Our target was an acyl dehydratase from Burkholderiaceae: MLSGVDGVRACIGFHLGHSDWLEVDRTMLVGFESLTDERPWAEIGTPIEPSIPNALLLALMIPMLQEIYVLEDAPDVRLHGIEKLSFLSSAPFNSGLRVAATVKAVQPMGEHWQLILSCEMECDVTFEPVLEADVTYRFRSAVAKATPMLSLCRSG

We started from this minibinder: SREERIREAREEIERRARENFPGFVESVEPVEVTINGRPVYLIFVFFKDPPPPPFQVVEVVRN

In silico complex, binder last:
Amino acid sequence: MLSGVDGVRACIGFHLGHSDWLEVDRTMLVGFESLTDERPWAEIGTPIEPSIPNALLLALMIPMLQEIYVLEDAPDVRLHGIEKLSFLSSAPFNSGLRVAATVKAVQPMGEHWQLILSCEMECDVTFEPVLEADVTYRFRSAVAKATPMLSLCRSG
Amino acid sequence: SREERIREAREEIERRARENFPGFVESVEPVEVTINGRPVYLIFVFFKDPPPPPFQVVEVVRN
């Protein structure tokens, strides 16, 4: 529930909440492996409880963040980069994962703005963090893009 | 050049994604990720809504 540059800046330091729990199944692993050159750790679906690959944890975090927040008035928002990425522990296969995010910073970058989220992923088996990262989104205010000459006065 | 290598990697990953998940690919974008203070580019595949997997694909492009 973030709206425009001013709304997002007012939320610096704000904990946005958690995604729902997401269980990693075999279909996800097979699909992921069909697109990447990284070897899957567990040879997919062995009876021994293998760990979820770190690259898959990262790939899941990005869509899971969309469950936590909506950036209103920024229709061309896109993922800019990921910094301070750390894989803190393993997540067993068939465990549930969820992501939490906090607004860390909002800053200008040329013609765009950056929203930086401090993100943590946890696993429902250990309840320990498995991944931490700063995720940066780039966006332009829809108000500034749409009608600069029709900007609303701040007296309102 | 580095930009050419990133573009070539993006094109290859897009080709694979569209072959393996026809009709489900929304976009394929290079994203800068910093690991241990060193920047690398990952190639993300963004999928349309189900039934494709909910994950985004990553591929490392070396600097």

Every structure and every shift in binding I describe was computed, and none was measured.

The first trial made the change V57I in the binder's third strand. Val57 had no dependable contacts, since the starting design could not be placed reliably on the target. The change was predicted to be harmless, but the placement remained uncertain, and the starting design stayed our baseline.

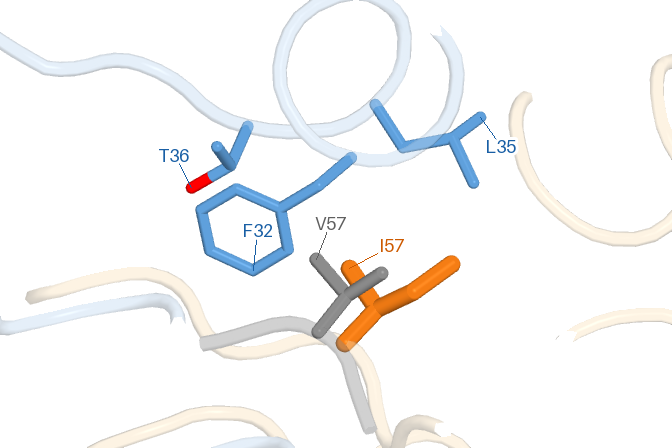
V57I is shown with the old side chain in gray, the new one in orange, and target Phe32, Leu35 and Thr36 in blue. Throughout, dashed lines are the polar contacts of just the one model drawn; the text counts only contacts that most of the models share.

Trial 2 combined N36D and P53F, at two loop positions that likewise had no clear partners. The pair was predicted to improve binding and became the baseline. The binder now had a defined position, with Phe53 against target Gly31 and Asp36 grazing target Leu85. Either change could have been responsible.

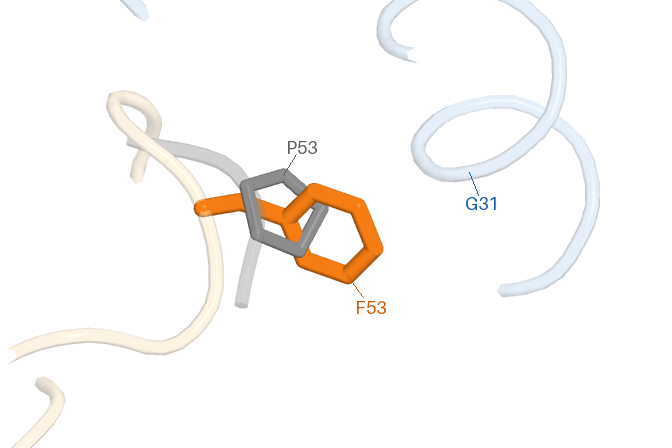
P53F is shown beside target Gly31.

Trial 3 tried T34H and F55M. Binder Thr34 had made backbone hydrogen bonds with target Ile82, Lys84 and Leu85, while Phe55 sat among target Met28, Phe32, Leu56, Ala59 and Leu60. Predicted binding hardly moved, so the baseline stood. His34 kept the bonds to Ile82 and Leu85, and Met55 lay against target Gly31 and Phe32. New contacts from binder Arg16, Asn20 and Phe21 may have offset the lost packing.

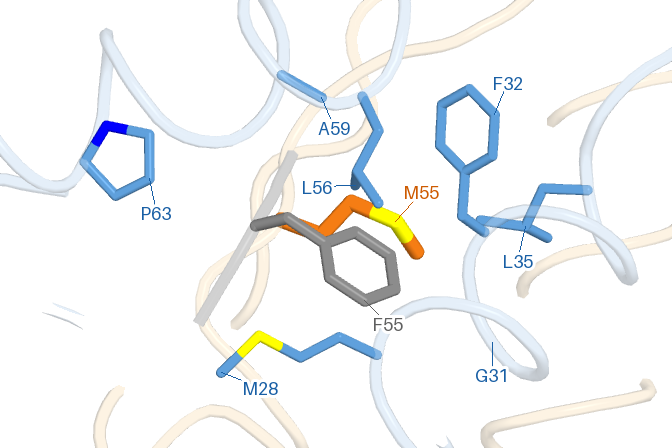
F55M appears among target residues including Met28, Gly31 and Phe32.

Next came Q56D and E59L. Binder Gln56 had touched target Pro63 and shared a backbone bond with Ala59; Glu59 had touched target Thr36 and bonded to the backbone of Asp37. The pair was predicted to be harmless and was not kept. Asp56 preserved its position's contacts, while Leu59 lost the Asp37 bond, suggesting that this bond was dispensable.

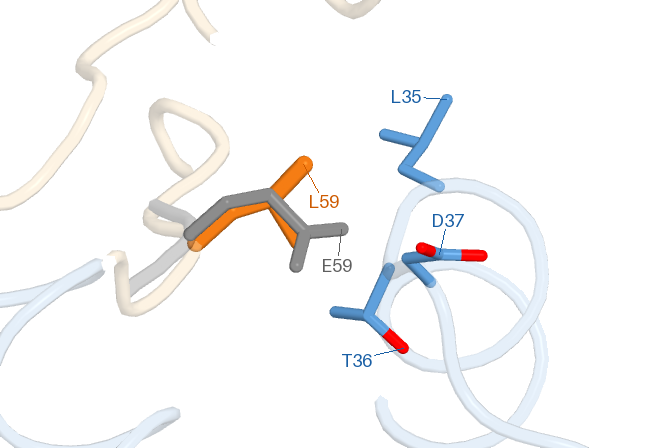
E59L is drawn with target Leu35, Thr36 and Asp37.

In trial 5, R16L replaced a helical arginine that had brushed target Leu35. The prediction was essentially unchanged, as was the baseline. Leu16 found no lasting partner, so this position probably contributed little.

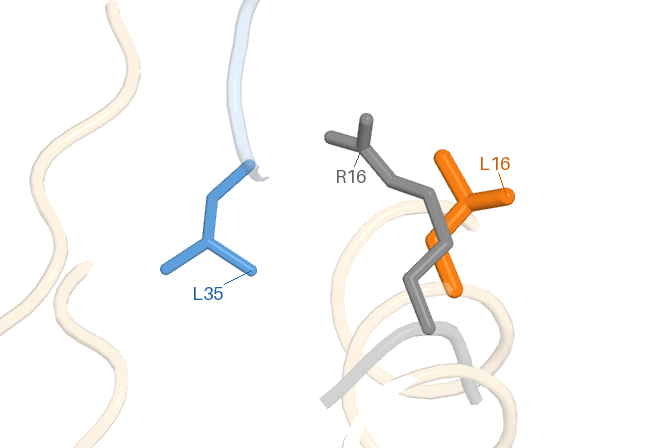
R16L is shown near target Leu35.

Trial 6 made F44I in the second strand, where the ring had rested on target Ile62 and Leu79. This was predicted to be helpful and was carried forward. Ile44 only grazed those residues, and binder Phe53 lost its contact with target Gly31, so the contacts did not explain the gain.

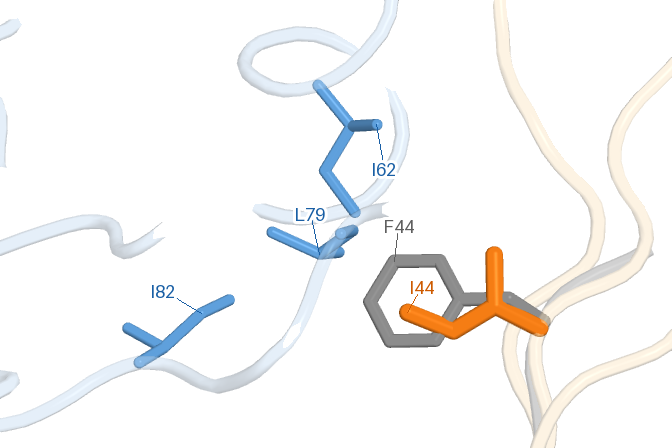
F44I appears with target Ile62, Leu79 and Ile82.

Trial 7 brought A17F and N20R to the first helix, where neither old residue had consistently reached the target. Binding was predicted to improve, and both joined the baseline. Phe17 settled against target Leu35, and Arg20 brushed Ser34 and Leu35. Covering that hydrophobic leucine was a plausible benefit.

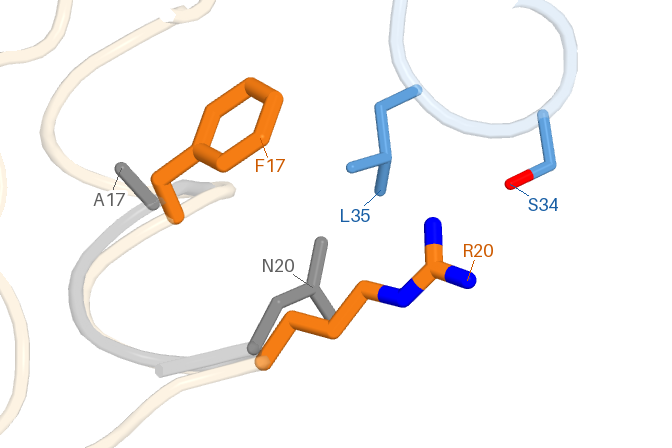
A17F and N20R are shown with target Ser34 and Leu35.

Trial 8 paired V31Q with D36N. Binder Val31 had lain against target Leu79 and Gly81, and Asp36 had lightly touched Leu85 and Ser86. The pair was predicted to impair binding severely and was dropped. The binder could no longer be placed reliably. A polar glutamine may have suited that nonpolar contact poorly, though losing the aspartate could also have mattered.

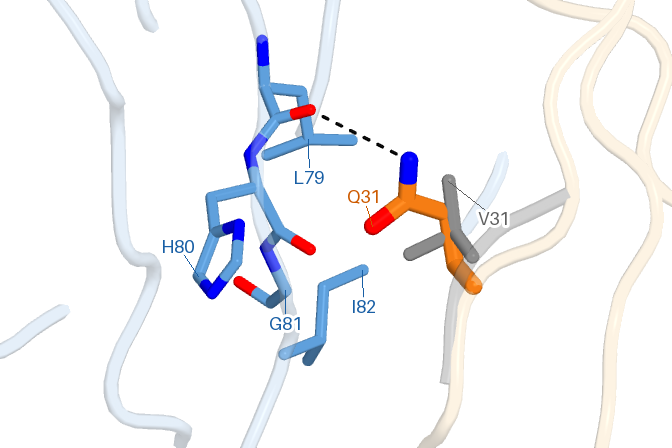
V31Q is drawn beside target Leu79, His80, Gly81 and Ile82.

Trial 9 tried I44W and F46R, whose old side chains had touched target Ile62 and Leu79, respectively. This was predicted to be harmful, and the baseline held. Trp44 reached target Leu58, Ile62, Leu79 and Ile82, but Arg46 had no stable partner. The wider packing apparently could not repay the loss of Phe46, or else brought strain of its own.

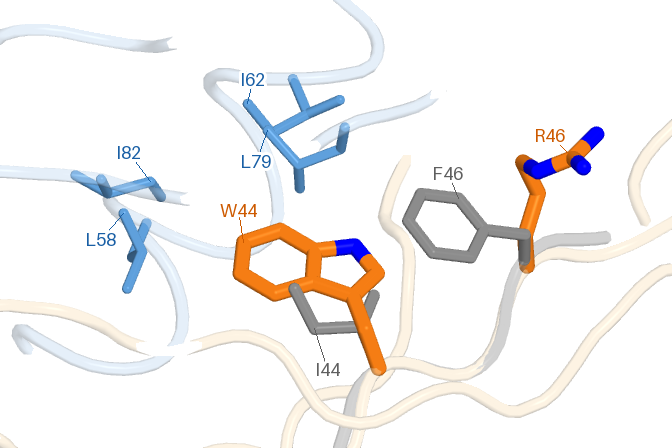
I44W and F46R appear with target Leu58, Ile62, Leu79 and Ile82.

Then came F55G and E59R. Binder Phe55 had filled its hydrophobic pocket, which now included target Leu35, and Glu59 still met target Thr36 and Asp37. The predicted harm was large, and both changes were discarded. No dependable complex remained. Glycine presumably left the pocket empty, although the charge reversal may have contributed.

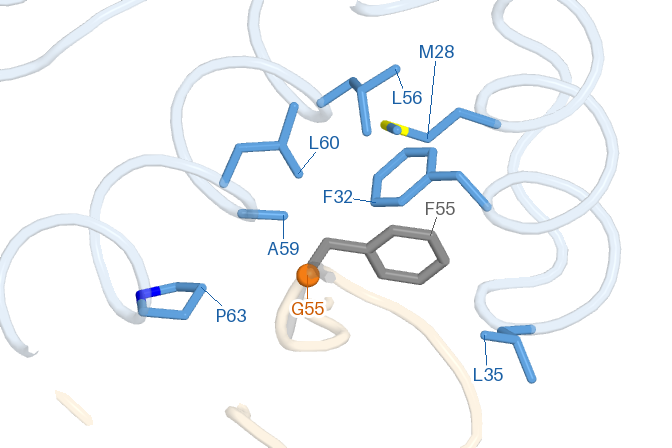
F55G is shown amid target residues including Phe32, Leu56 and Leu60.

Trial 11 restored two starting residues through R20N and F53P. Binder Arg20 had skimmed target Ser34 and Leu35, and Phe53 had leaned on Leu35. Binding was predicted to be greatly impaired, so the baseline stayed. The binder's position became uncertain. Because earlier baselines had found a position with Asn20, the proline was the likelier cause.

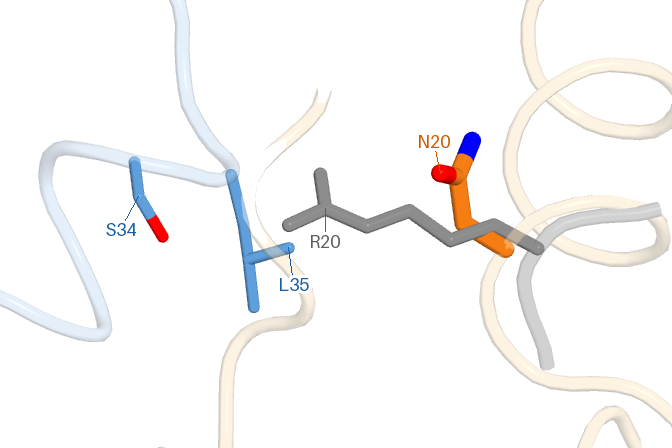
R20N is shown near target Ser34 and Leu35, with the variant laid onto the earlier design's pose.

Trial 12 made F55S and E59L, replacing the ring in the pocket and the glutamate bonded to target Asp37. The pair was predicted to be very harmful and was set aside, with no reliable placement. Since E59L had been tolerated in trial 4, suspicion fell on the small, polar serine.

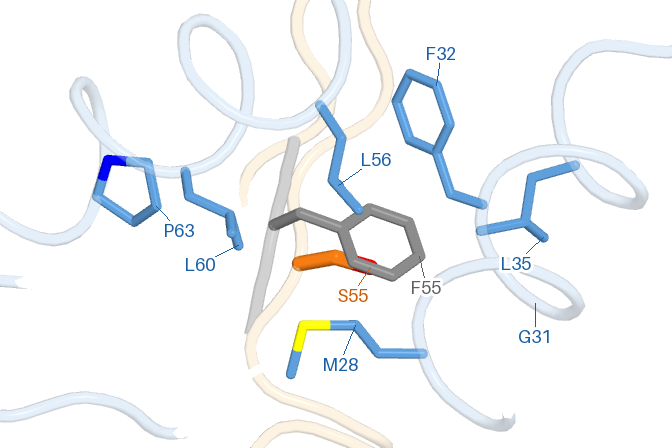
F55S appears with target residues including Met28, Phe32 and Leu60.

Trial 13 changed the same residues, with the same contacts at stake, through F55I and E59K. These were predicted to impair binding sharply and were not kept. Again no clear complex emerged. Isoleucine's branched shape may have fitted the pocket less well than flexible methionine, but the lysine's effect could not be separated.

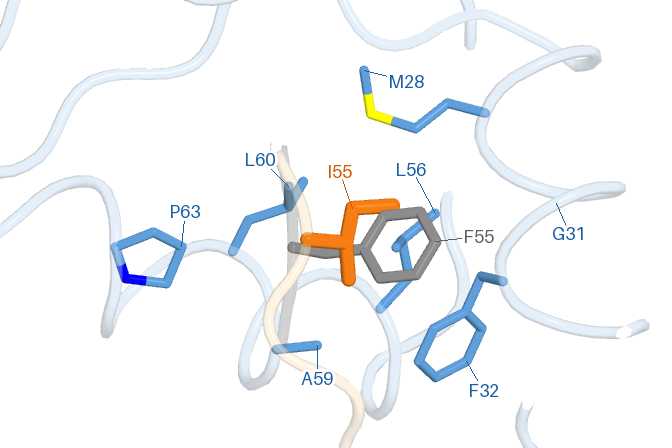
F55I is drawn among target residues including Phe32, Leu56 and Ala59.

Trial 14 combined F53M and Q56Y. Binder Phe53 had covered target Leu35, while Gln56 touched Ile62 and Pro63 and bonded to Ala59. The changes were predicted to be harmless, leaving the baseline in place. Those contacts survived, and Tyr56 added a hydrogen bond to target Gln66, perhaps balanced by a lost salt bridge between binder Glu29 and target Arg78.

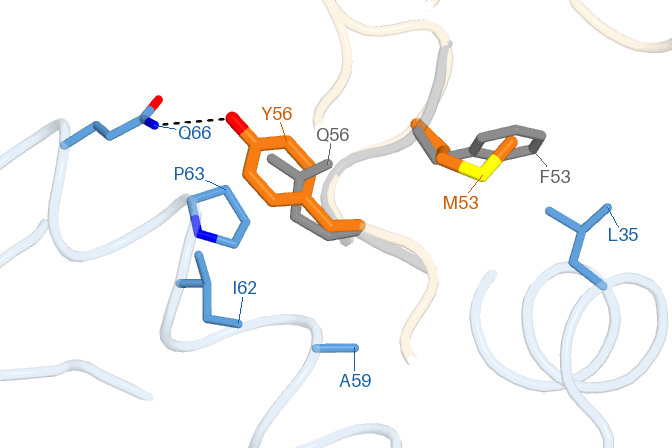
Q56Y and F53M are shown with target Leu35, Ala59, Ile62, Pro63 and Gln66.

Trial 15 tried Q56S and V57I. Gln56 had the contacts just described, and Val57 rested on target Leu35. Predicted to be helpful, the pair became the baseline. Ser56 kept only the backbone bond, Ile57 stayed on Leu35, and binder Phe46 gained contact with target Ile62. The smaller serine may have made room, or isoleucine may have covered the leucine better.

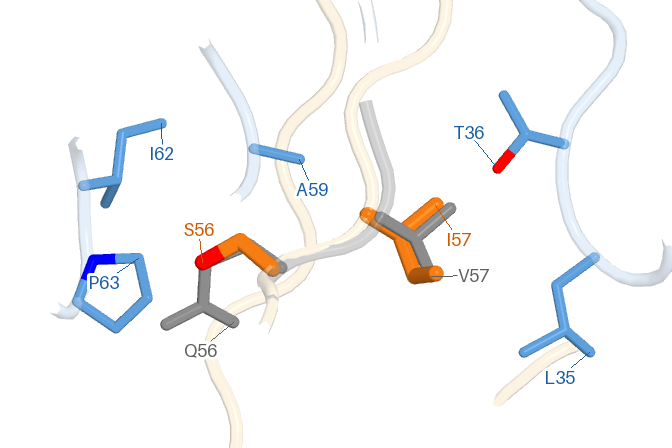
Q56S and V57I appear with target Leu35, Thr36, Ala59, Ile62 and Pro63.

In trial 16, the changes were I44F and S56L. Binder Ile44 had touched target Ile62, and Ser56 had only its bond to Ala59. Binding was predicted to improve, and both were kept. Phe44 met target Leu58 and Leu79, while Leu56 added packing against Ile62 and Pro63. Given trial 6, the leucine's hydrophobic contact seemed the likelier benefit, though it was never tested alone.

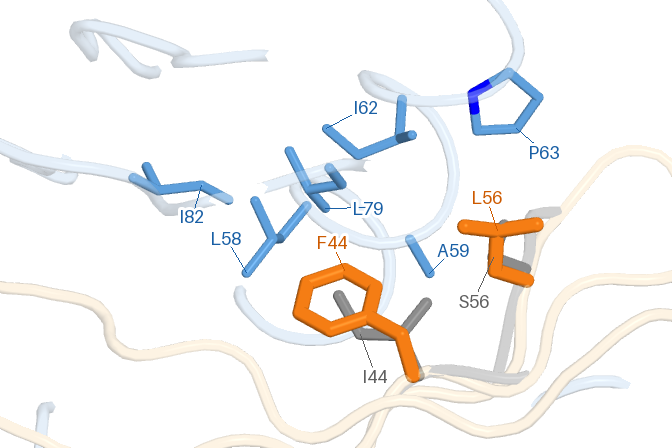
S56L and I44F are drawn with target residues including Leu58, Ile62, Pro63 and Leu79.

Trial 17 paired R38Y with L56W. Binder Arg38 had bonded to the backbone of target Glu43, and Leu56 had covered Ile62 and Pro63. The pair was predicted to be highly harmful and was dropped. Tyr38 lost steady contact, while Trp56 kept the leucine's partners and reached target Gln66. The lost bond or the tryptophan's bulk may have outweighed a new salt bridge from binder Arg62 to target Glu43.

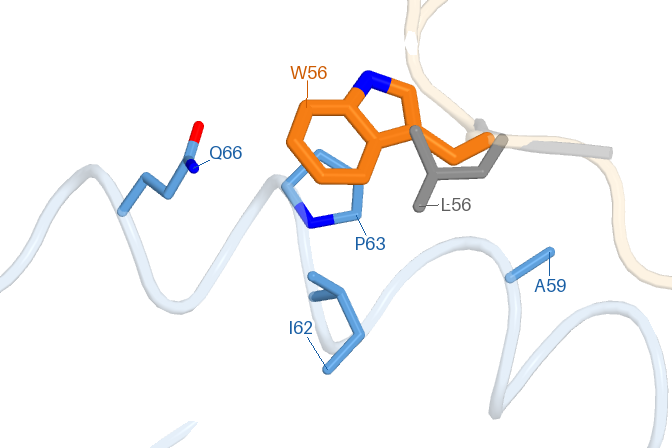
L56W is shown with target Ala59, Ile62, Pro63 and Gln66.

The best design was therefore that of trial 16: SREERIREAREEIERRFRERFPGFVESVEPVEVTIDGRPVYLIFVFFKDPPPFPFLIVEVVRN

It carried A17F, N20R, N36D, P53F, Q56L and V57I, had a confidently modelled interface, and was predicted to bind far better than the start.

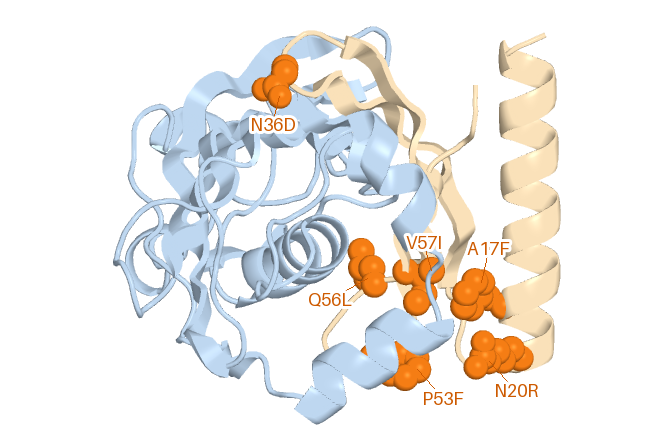
The whole final complex shows the target in pale blue and the binder in pale orange, with side chains that differ from the start as orange spheres.

So what did this target want? The predictions favored binder Phe55 in the pocket between the target's helices, with hydrophobic residues at 53 and 57 covering target Leu35. At binder position 56, they favored a backbone bond to target Ala59 and probably a leucine against Ile62 and Pro63.

They also favored backbone pairing from binder positions 32, 34 and 36 to target Ile82, Lys84 and Leu85, nonpolar side chains at 31, 44 and 46 around target Leu79, and Arg38 reaching target Glu43.

The warnings all came from paired changes, but the predictions argued against glycine, serine or isoleucine at binder position 55, proline at 53, polar replacements at 31 or 46, positive charge at 59, and Tyr38 together with Trp56.